# Fitting a minibinder to the helical face of a DUF2188 protein

The surface this binder covers is built around a helix rich in alanine and other nonpolar residues, with charged side chains and loops along its edges. It belongs to a DUF2188 domain-containing protein from an unclassified Devosia. All structures and binding outcomes described here are computed rather than measured.

Target sequence: MTIYRLIPSAPPEDAGWQLALNHGEVVVRAHSTGEARAVAALEEASIRAHGVPPTTTQVVASAFRNEKLYTVKQDDSGAFDDAGPVRVLRGEFLFPVGYEGLKID

Starting binder, 90 residues: SEEEAAAIFLLEVADIAEWYFKRYPEEIEGEYSDTDEIISILRRFMRALKNGDSESVEELKAQLREYLDRYVEENGSDDAAAQMLAKLVN

In silico complex, binder last:
């Protein structure tokens, strides 16, 4: 396994942030950069499904899947255990005010 | 409703899975025919969910379940794609 850091790299005014959420930096244990993006996107979807009251919910593509919005770099700091299952190790998933709901740490 | 929330979640998972198989085919052990097959199943699954076609949803879940069993045998259960497919069939 490898530790990956997903870093928002597009400037705050980028038009892509109108259609995707910026969750700040996220740390993932995965086999590859592609898998890290997929795992982060899946975690985002899971948290949204758990916390958003269902009246009408728009399905939008995750920023983690967009190379213009998020860059993935290997984390060589040694701060995270590279042994264990594929999963998100660190991240604060932020949802806008219009999602009358849960802020999950 | 809970049913609408579940359908939305399943649509998101299916979309992420299709994207991953399509964008990173080199990370998928196995033949290209397996990748094309699963993408086709995922697209039909997403369409069935959007249309509320419950009969097709159940048929496609069975196909996804069969694919998942083979995928896990080849790649292990700790694979991101295996985790995504497991959410679709449970």
């Amino acid at each position: 396994m490898t530790i990956y850091r997903l870093i928002p790299s597009a400037p705050p005014e980028d038009a892509g942030w109108q259609l995707a959420l910026n969750h700040g930096e996220v740390v993932v244990r995965a086999h590859s950069t592609g898998e890290a993006r997929a795992v982060a996107a899946l975690e985002e979807a899971s948290i949204r499904a758990h916390g958003v009251p269902p009246t009408t919910t728009q399905v939008v593509a995750s920023a983690f899947r967009n190379e213009k919005l998020y860059t993935v770099k290997q984390d060589d700091s040694g701060a995270f255990d590279d042994a264990g299952p594929v999963r998100v190790l660190r991240g604060e998933f932020l949802f806008p005010v219009g999602y009358e709901g849960l802020k999950i740490d | 409703s809970e049913e609408e929330a579940a359908a939305i979640f399943l649509l998101e998972v299916a979309d992420i899975a299709e994207w991953y198989f399509k964008r990173y085919p080199e990370e998928i052990e196995g033949e290209y025919s397996d990748t094309d097959e699963i993408i086709s199943i995922l697209r039909r699954f997403m369409r069935a969910l959007k249309n509320g076609d419950s009969e097709s949803v159940e048929e496609l879940k069975a196909q996804l379940r069969e694919y998942l069993d083979r995928y896990v045998e080849e790649n292990g259960s700790d694979d991101a794609a295996a985790q995504m497919l497991a959410k679709l069939v449970n």

The binder's first helix lies along the target helix and forms salt bridges with target R48, R65 and E67. Its fourth helix meets target E35 and L42, while the loop leading into that helix reaches target P85 and V86. Each design below is made from the best design so far and compared with it.

## 1. What does A80V do at the start of the fourth helix?

Result: A80V is predicted to stabilize the complex.

Binder A80 rests against target E35 and hydrogen-bonds to it through the backbone. Valine keeps both interactions and also reaches target A38 and V39, although binder Y20 loses touch with E35. The two extra methyl groups probably cover nonpolar surface that alanine leaves open. A80V is carried forward.

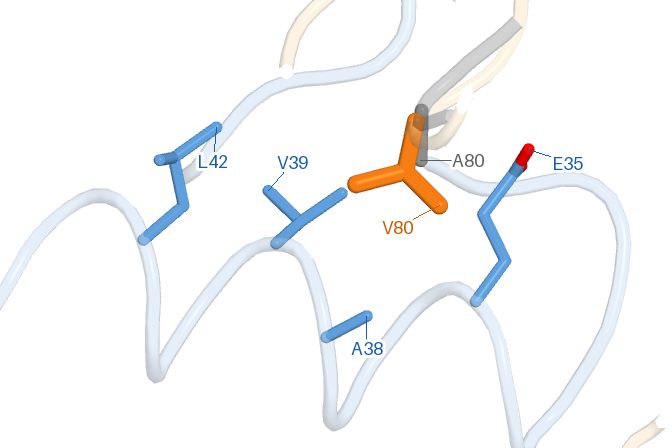
A80V, with the old side chain in gray, the new one in orange, and target E35, A38, V39 and L42 in blue. Dashes in these pictures mark polar contacts in a single prediction; the text goes by what most predictions agree on, which may be fewer bonds.

## 2. How does the binder respond to E12R+D78N?

Result: E12R+D78N is a far poorer predicted binder.

Binder E12, on the first helix, lies against target A45 and forms a salt bridge with R48. Binder D78 touches target P85 and hydrogen-bonds to the backbone of V86. The variant cannot be placed reliably on the target, so its contacts are unknown. Arginine at position 12 would put a positive charge beside R48, a plausible source of repulsion, but this design alone cannot separate the two substitutions.

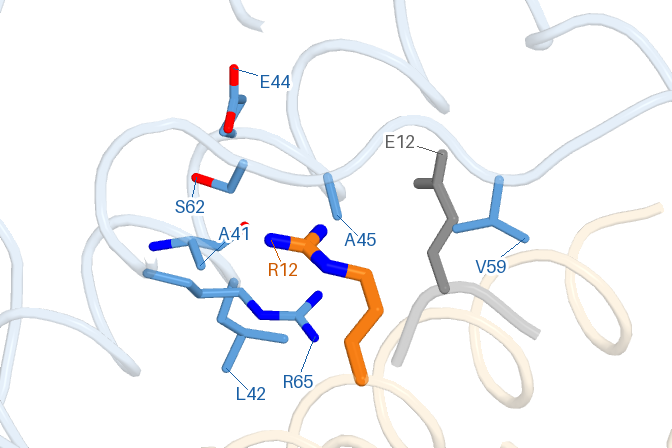
E12R, overlaid on the earlier design's pose, with target residues including E44, A45, V59 and R65.

## 3. What does D78N do alone?

Result: D78N leaves the predicted stability of the complex about the same.

Asparagine has nearly the shape of aspartate, and it preserves both the contact with target P85 and the hydrogen bond to the V86 backbone. This loop position appears not to need a negative charge, which points to E12R as the main cause of the previous loss. The best design so far keeps D78.

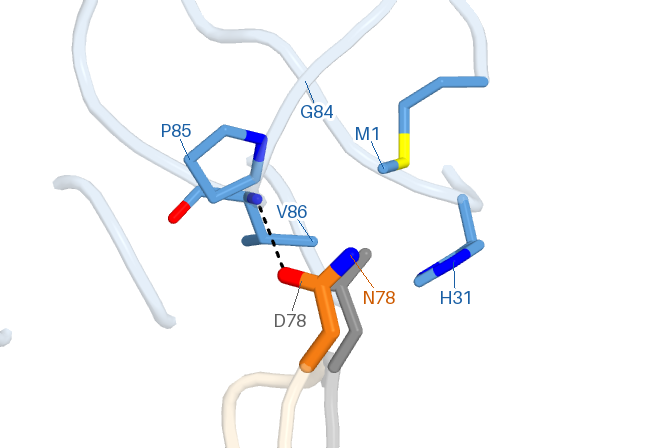
D78N beside target M1, H31, G84, P85 and V86.

## 4. What follows from R23P at the end of the first helix?

Result: R23P is predicted to destabilize the complex greatly.

Binder R23 pairs with target E67, whereas proline makes no lasting contact with the target. The effects spread: binder D78 loses its hydrogen bond to target V86, and binder V80 loses its backbone bond to target E35. Proline lacks both the positive charge and the backbone NH that helices use, so the missing salt bridge and a distorted helix may each contribute.

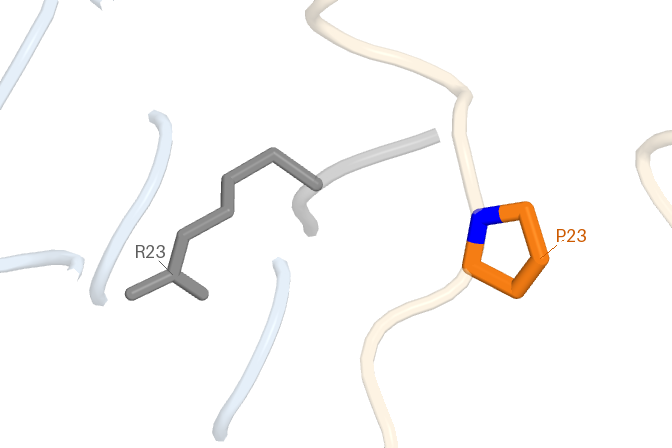
R23P, with the old binder overlaid on the new pose and no target residue near enough to draw.

## 5. How does V80L compare with valine?

Result: V80L makes a poorer predicted binder.

Leucine still touches target E35, A38 and V39, and it extends to L42, which binder I16 now meets as well. However, the backbone hydrogen bond to E35 disappears, as does the bond from binder D78 to target V86. The longer side chain may nudge this end of the helix out of place. Valine, which stays, seems large enough to fill the site and small enough to preserve the polar contacts.

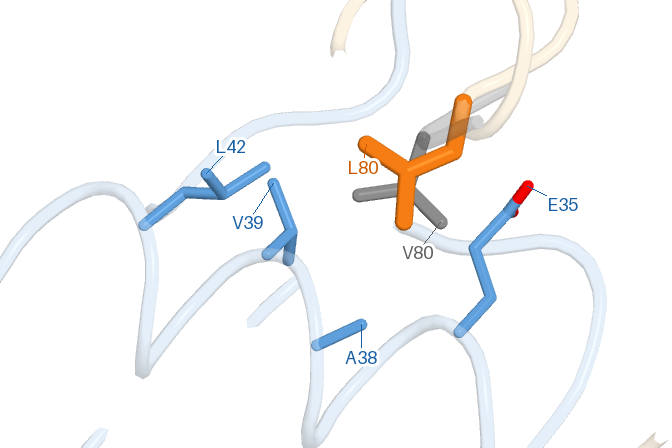
V80L against target E35, A38, V39 and L42.

## 6. What happens with D78I in the loop before the fourth helix?

Result: A large destabilization of the complex is predicted for D78I.

No dependable bound arrangement emerges for this variant. Aspartate and asparagine at this position both hydrogen-bond to the backbone of target V86, which an isoleucine side chain cannot do. Its branched shape may also suit the loop poorly. Together, the variants suggest a need for a small polar group, charged or neutral.

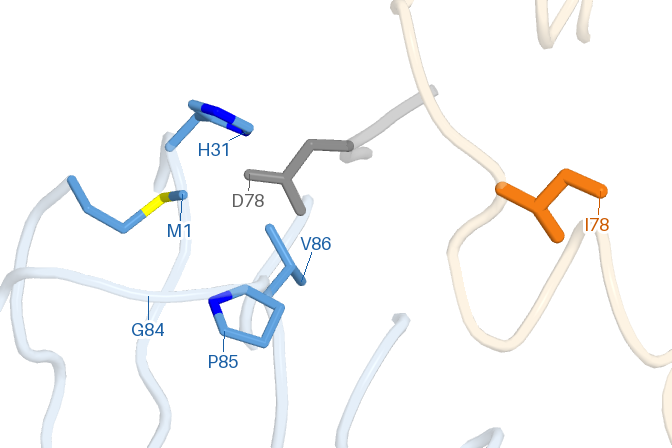
D78I, overlaid on the earlier design's pose, near target G84, P85 and V86.

## 7. Does E27N alter the picture in the loop after the first helix?

Result: With E27N, the design is a much poorer predicted binder.

Binder E27 hydrogen-bonds to target S32, just ahead of the target helix. Asparagine is shorter and neutral, so it may fail to reach the serine or hold it less firmly. The variant's position on the target is too uncertain to confirm this, and that bond alone does not readily explain so large an effect.

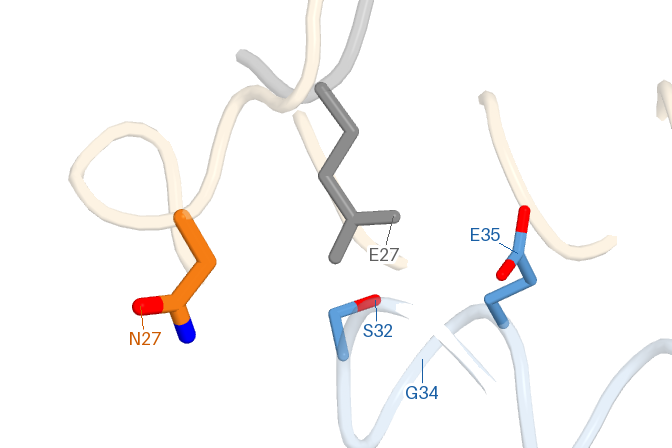
E27N, overlaid on the earlier design's pose, with target S32, G34 and E35.

## 8. What is the effect of Y20R on the first helix?

Result: Y20R is predicted to destabilize the complex severely.

In the best design so far, binder Y20 covers target A38. So small a target side chain leaves room for a broad ring to lie close to the helix. Arginine offers a flexible, charged chain, probably a poor match for this nonpolar patch, though the variant yields no trustworthy complex to inspect.

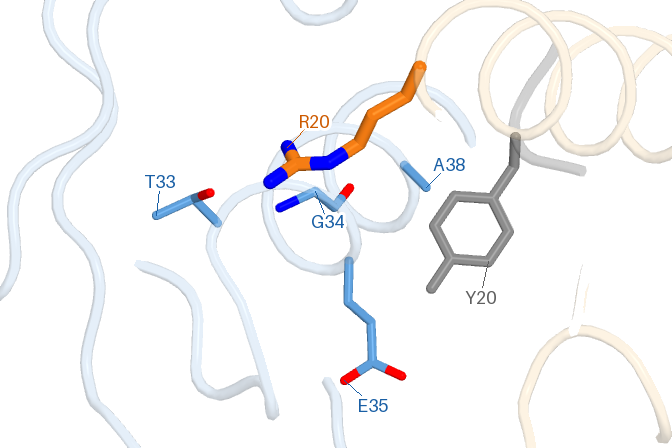
Y20R, overlaid on the earlier design's pose, facing target T33, G34, E35 and A38.

## 9. How does W19F, an exchange of aromatic rings, fare?

Result: The W19F design is a poorer predicted binder.

Binder W19 spans target A38 and R65. Phenylalanine keeps the contact with R65 but gives up A38, which binder I16 now touches. That replacement apparently falls short, suggesting that the larger ring system is useful because it bridges the two parts of the target surface.

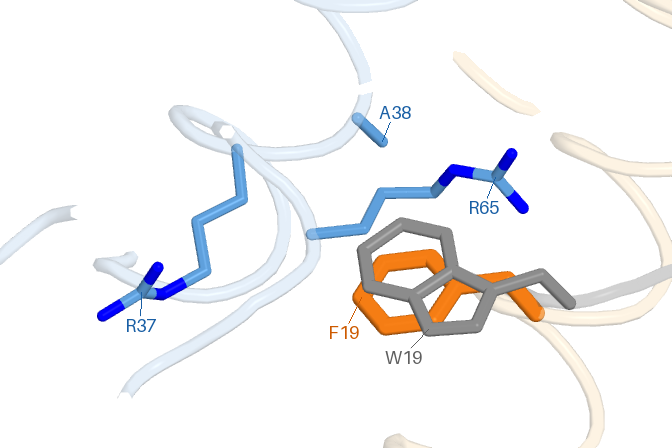
W19F next to target R37, A38 and R65.

## 10. What do Y24N+Q83F do together?

Result: Y24N+Q83F is predicted to destabilize the complex by a wide margin.

Binder Y24, just past the first helix, sits over target G34. Binder Q83, on the fourth helix, hydrogen-bonds to the backbone of target V86. Asparagine would cover less of the glycine, and phenylalanine has no side-chain group to make that bond. The pair leaves the binding mode unresolved, and either substitution or both could be responsible.

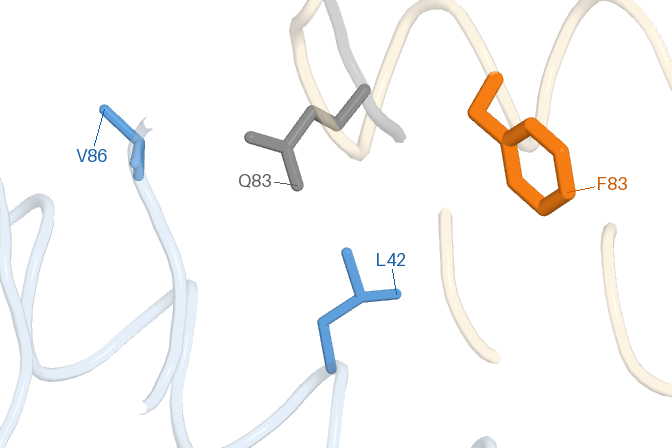
Q83F, overlaid on the earlier design's pose, with target L42 and V86.

## 11. What comes of M84G in the fourth helix?

Result: M84G gives a far poorer predicted binder.

Binder M84 leans on target L42, while glycine has no side chain to do so. Binder I16 gains contacts with target A38 and L42, and Y20 with E35, but the hydrogen bonds from binder D78 and V80 are lost. Removing nonpolar bulk probably combines with glycine's tendency to loosen helices, unsettling this whole segment.

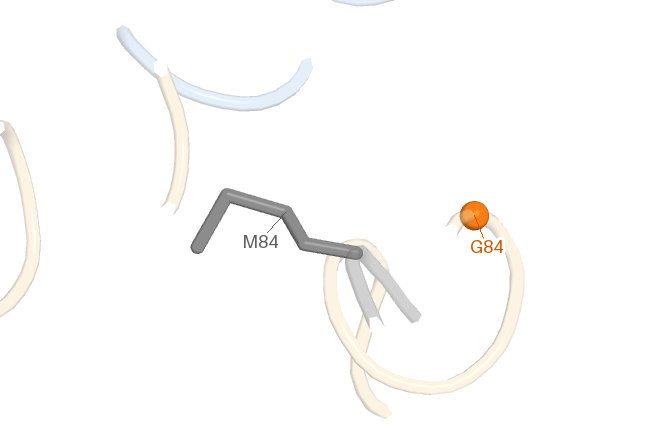
M84G, with the old binder overlaid on the new pose and no target residue within drawing range.

## 12. How does the complex respond to E31T+M84L?

Result: E31T+M84L is predicted to stabilize the complex.

Binder position 31 lies in a loop and has no persistent target contact as either glutamate or threonine. Leucine at 84 meets target L42 as methionine does, while binder K87 stops touching L42. Leucine might supply similar packing with less flexibility, but the contacts do not explain the gain, and neither substitution is tested alone. Both are carried forward with A80V.

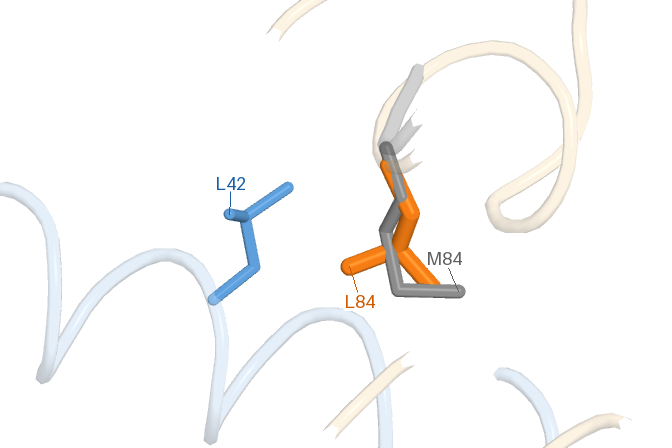
M84L beside target L42.

## 13. Where does D15Y on the first helix lead?

Result: D15Y is a much poorer predicted binder than the best design so far.

Binder D15 forms a salt bridge with target R65. Tyrosine finds no consistent partner, the binder shifts on the target, and binder F9 loses its contact with target S46. The charge pair likely helps keep the first helix in register, a role that a bulky neutral ring does not fill.

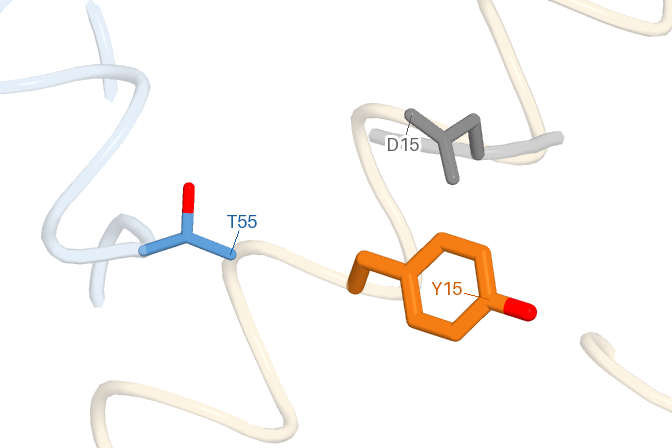
D15Y, with the old binder overlaid on the new pose and target T55 shown.

## 14. What does F9K+V13A mean for the first helix?

Result: F9K+V13A is predicted to destabilize the complex sharply.

Binder F9 spreads across target A45, S46 and A49, and binder V13, a turn along, touches target L42. Lysine would bring a charge onto a mostly nonpolar surface, and alanine would shorten the reach to L42. Both are plausible costs, but the variant has no well-defined placement and their shares cannot be separated.

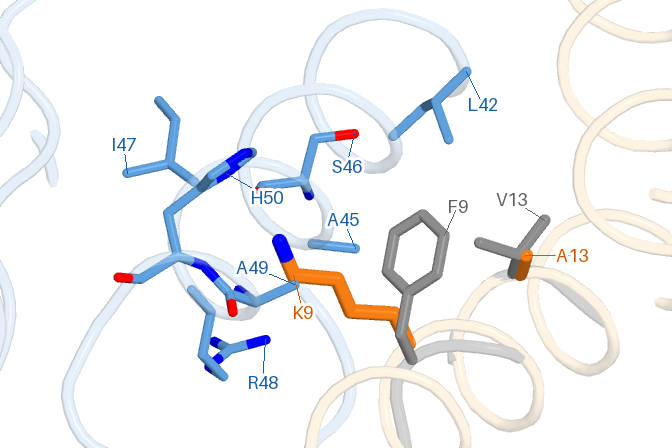
F9K+V13A, overlaid on the earlier design's pose, along target residues including L42, A45, S46 and A49.

## 15. How does I8R play out beside a target loop?

Result: I8R turns the design into a far poorer predicted binder.

Binder I8, early in the first helix, nestles against target T57. Isoleucine can pack with threonine's methyl group, whereas arginine is longer and costly to shield from water. That mismatch is a possible explanation, although the modelled complex is too uncertain to show where the arginine goes.

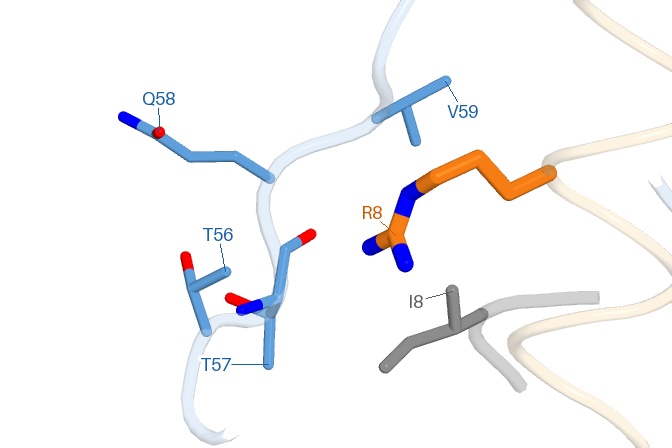
I8R, overlaid on the earlier design's pose, beside target T56, T57, Q58 and V59.

## 16. What does L11F do on the first helix?

Result: L11F is about as good a predicted binder as the best design so far.

Binder L11 only grazes target V59, and phenylalanine establishes no regular contact. The position seems to lie at the margin of the interface, where a larger ring adds little. L11 is retained.

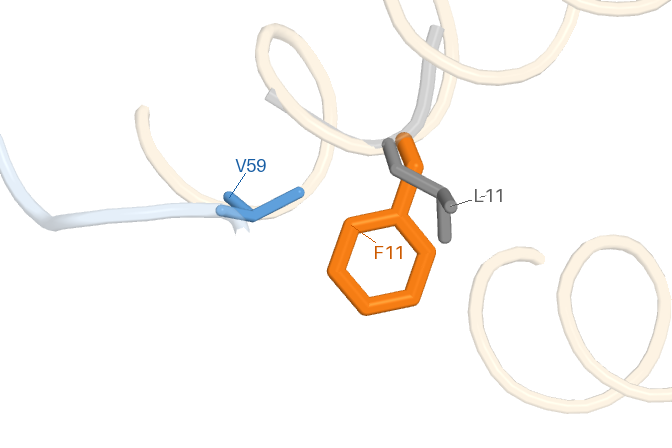
L11F near target V59.

## The best design and what this target wants

Design 12 is the best overall. It carries E31T+A80V+M84L and is a better predicted binder than the starting design, with a confidently modelled interface.

Final sequence: SEEEAAAIFLLEVADIAEWYFKRYPEEIEGTYSDTDEIISILRRFMRALKNGDSESVEELKAQLREYLDRYVEENGSDDVAAQLLAKLVN

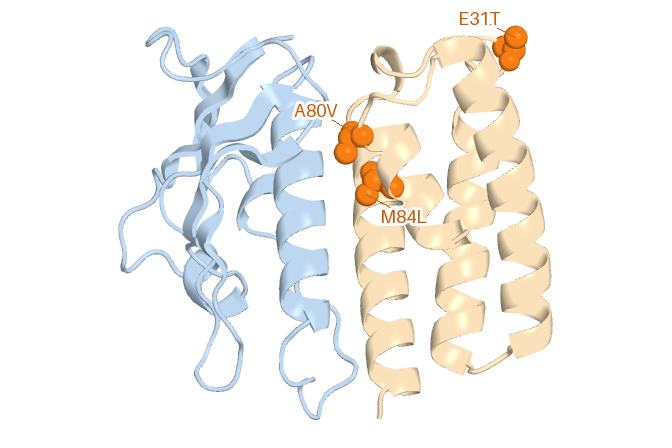
The final complex, with the target in pale blue, the binder in pale orange, and the side chains of E31T, A80V and M84L as orange spheres.

The predictions favor a nonpolar stripe along the binder's first helix: I8 against target T57, F9 over A45 and A49, V13 on L42, and I16 on A41. Broad aromatic rings at binder positions 19, 20 and 24 cover the small target residues G34 and A38, with tryptophan preferred to phenylalanine at 19. Support for positions 9, 13 and 24 comes only from paired substitutions, and I16 is never varied.

On the fourth helix, the predictions favor carefully sized nonpolar side chains. Valine does better than alanine or leucine at position 80, and leucine or methionine at 84 maintains contact with target L42.

Around this core, the favored designs pair binder E12, D15 and R23 with the oppositely charged target R48, R65 and E67. They also keep hydrogen bonds from binder E27 to target S32, and from binder Q83 and an aspartate or asparagine at 78 to the backbone of target V86. The predictions argue against removing or reversing these polar pairings, placing charges on the nonpolar stripe, and putting proline or glycine at helical positions that meet the target.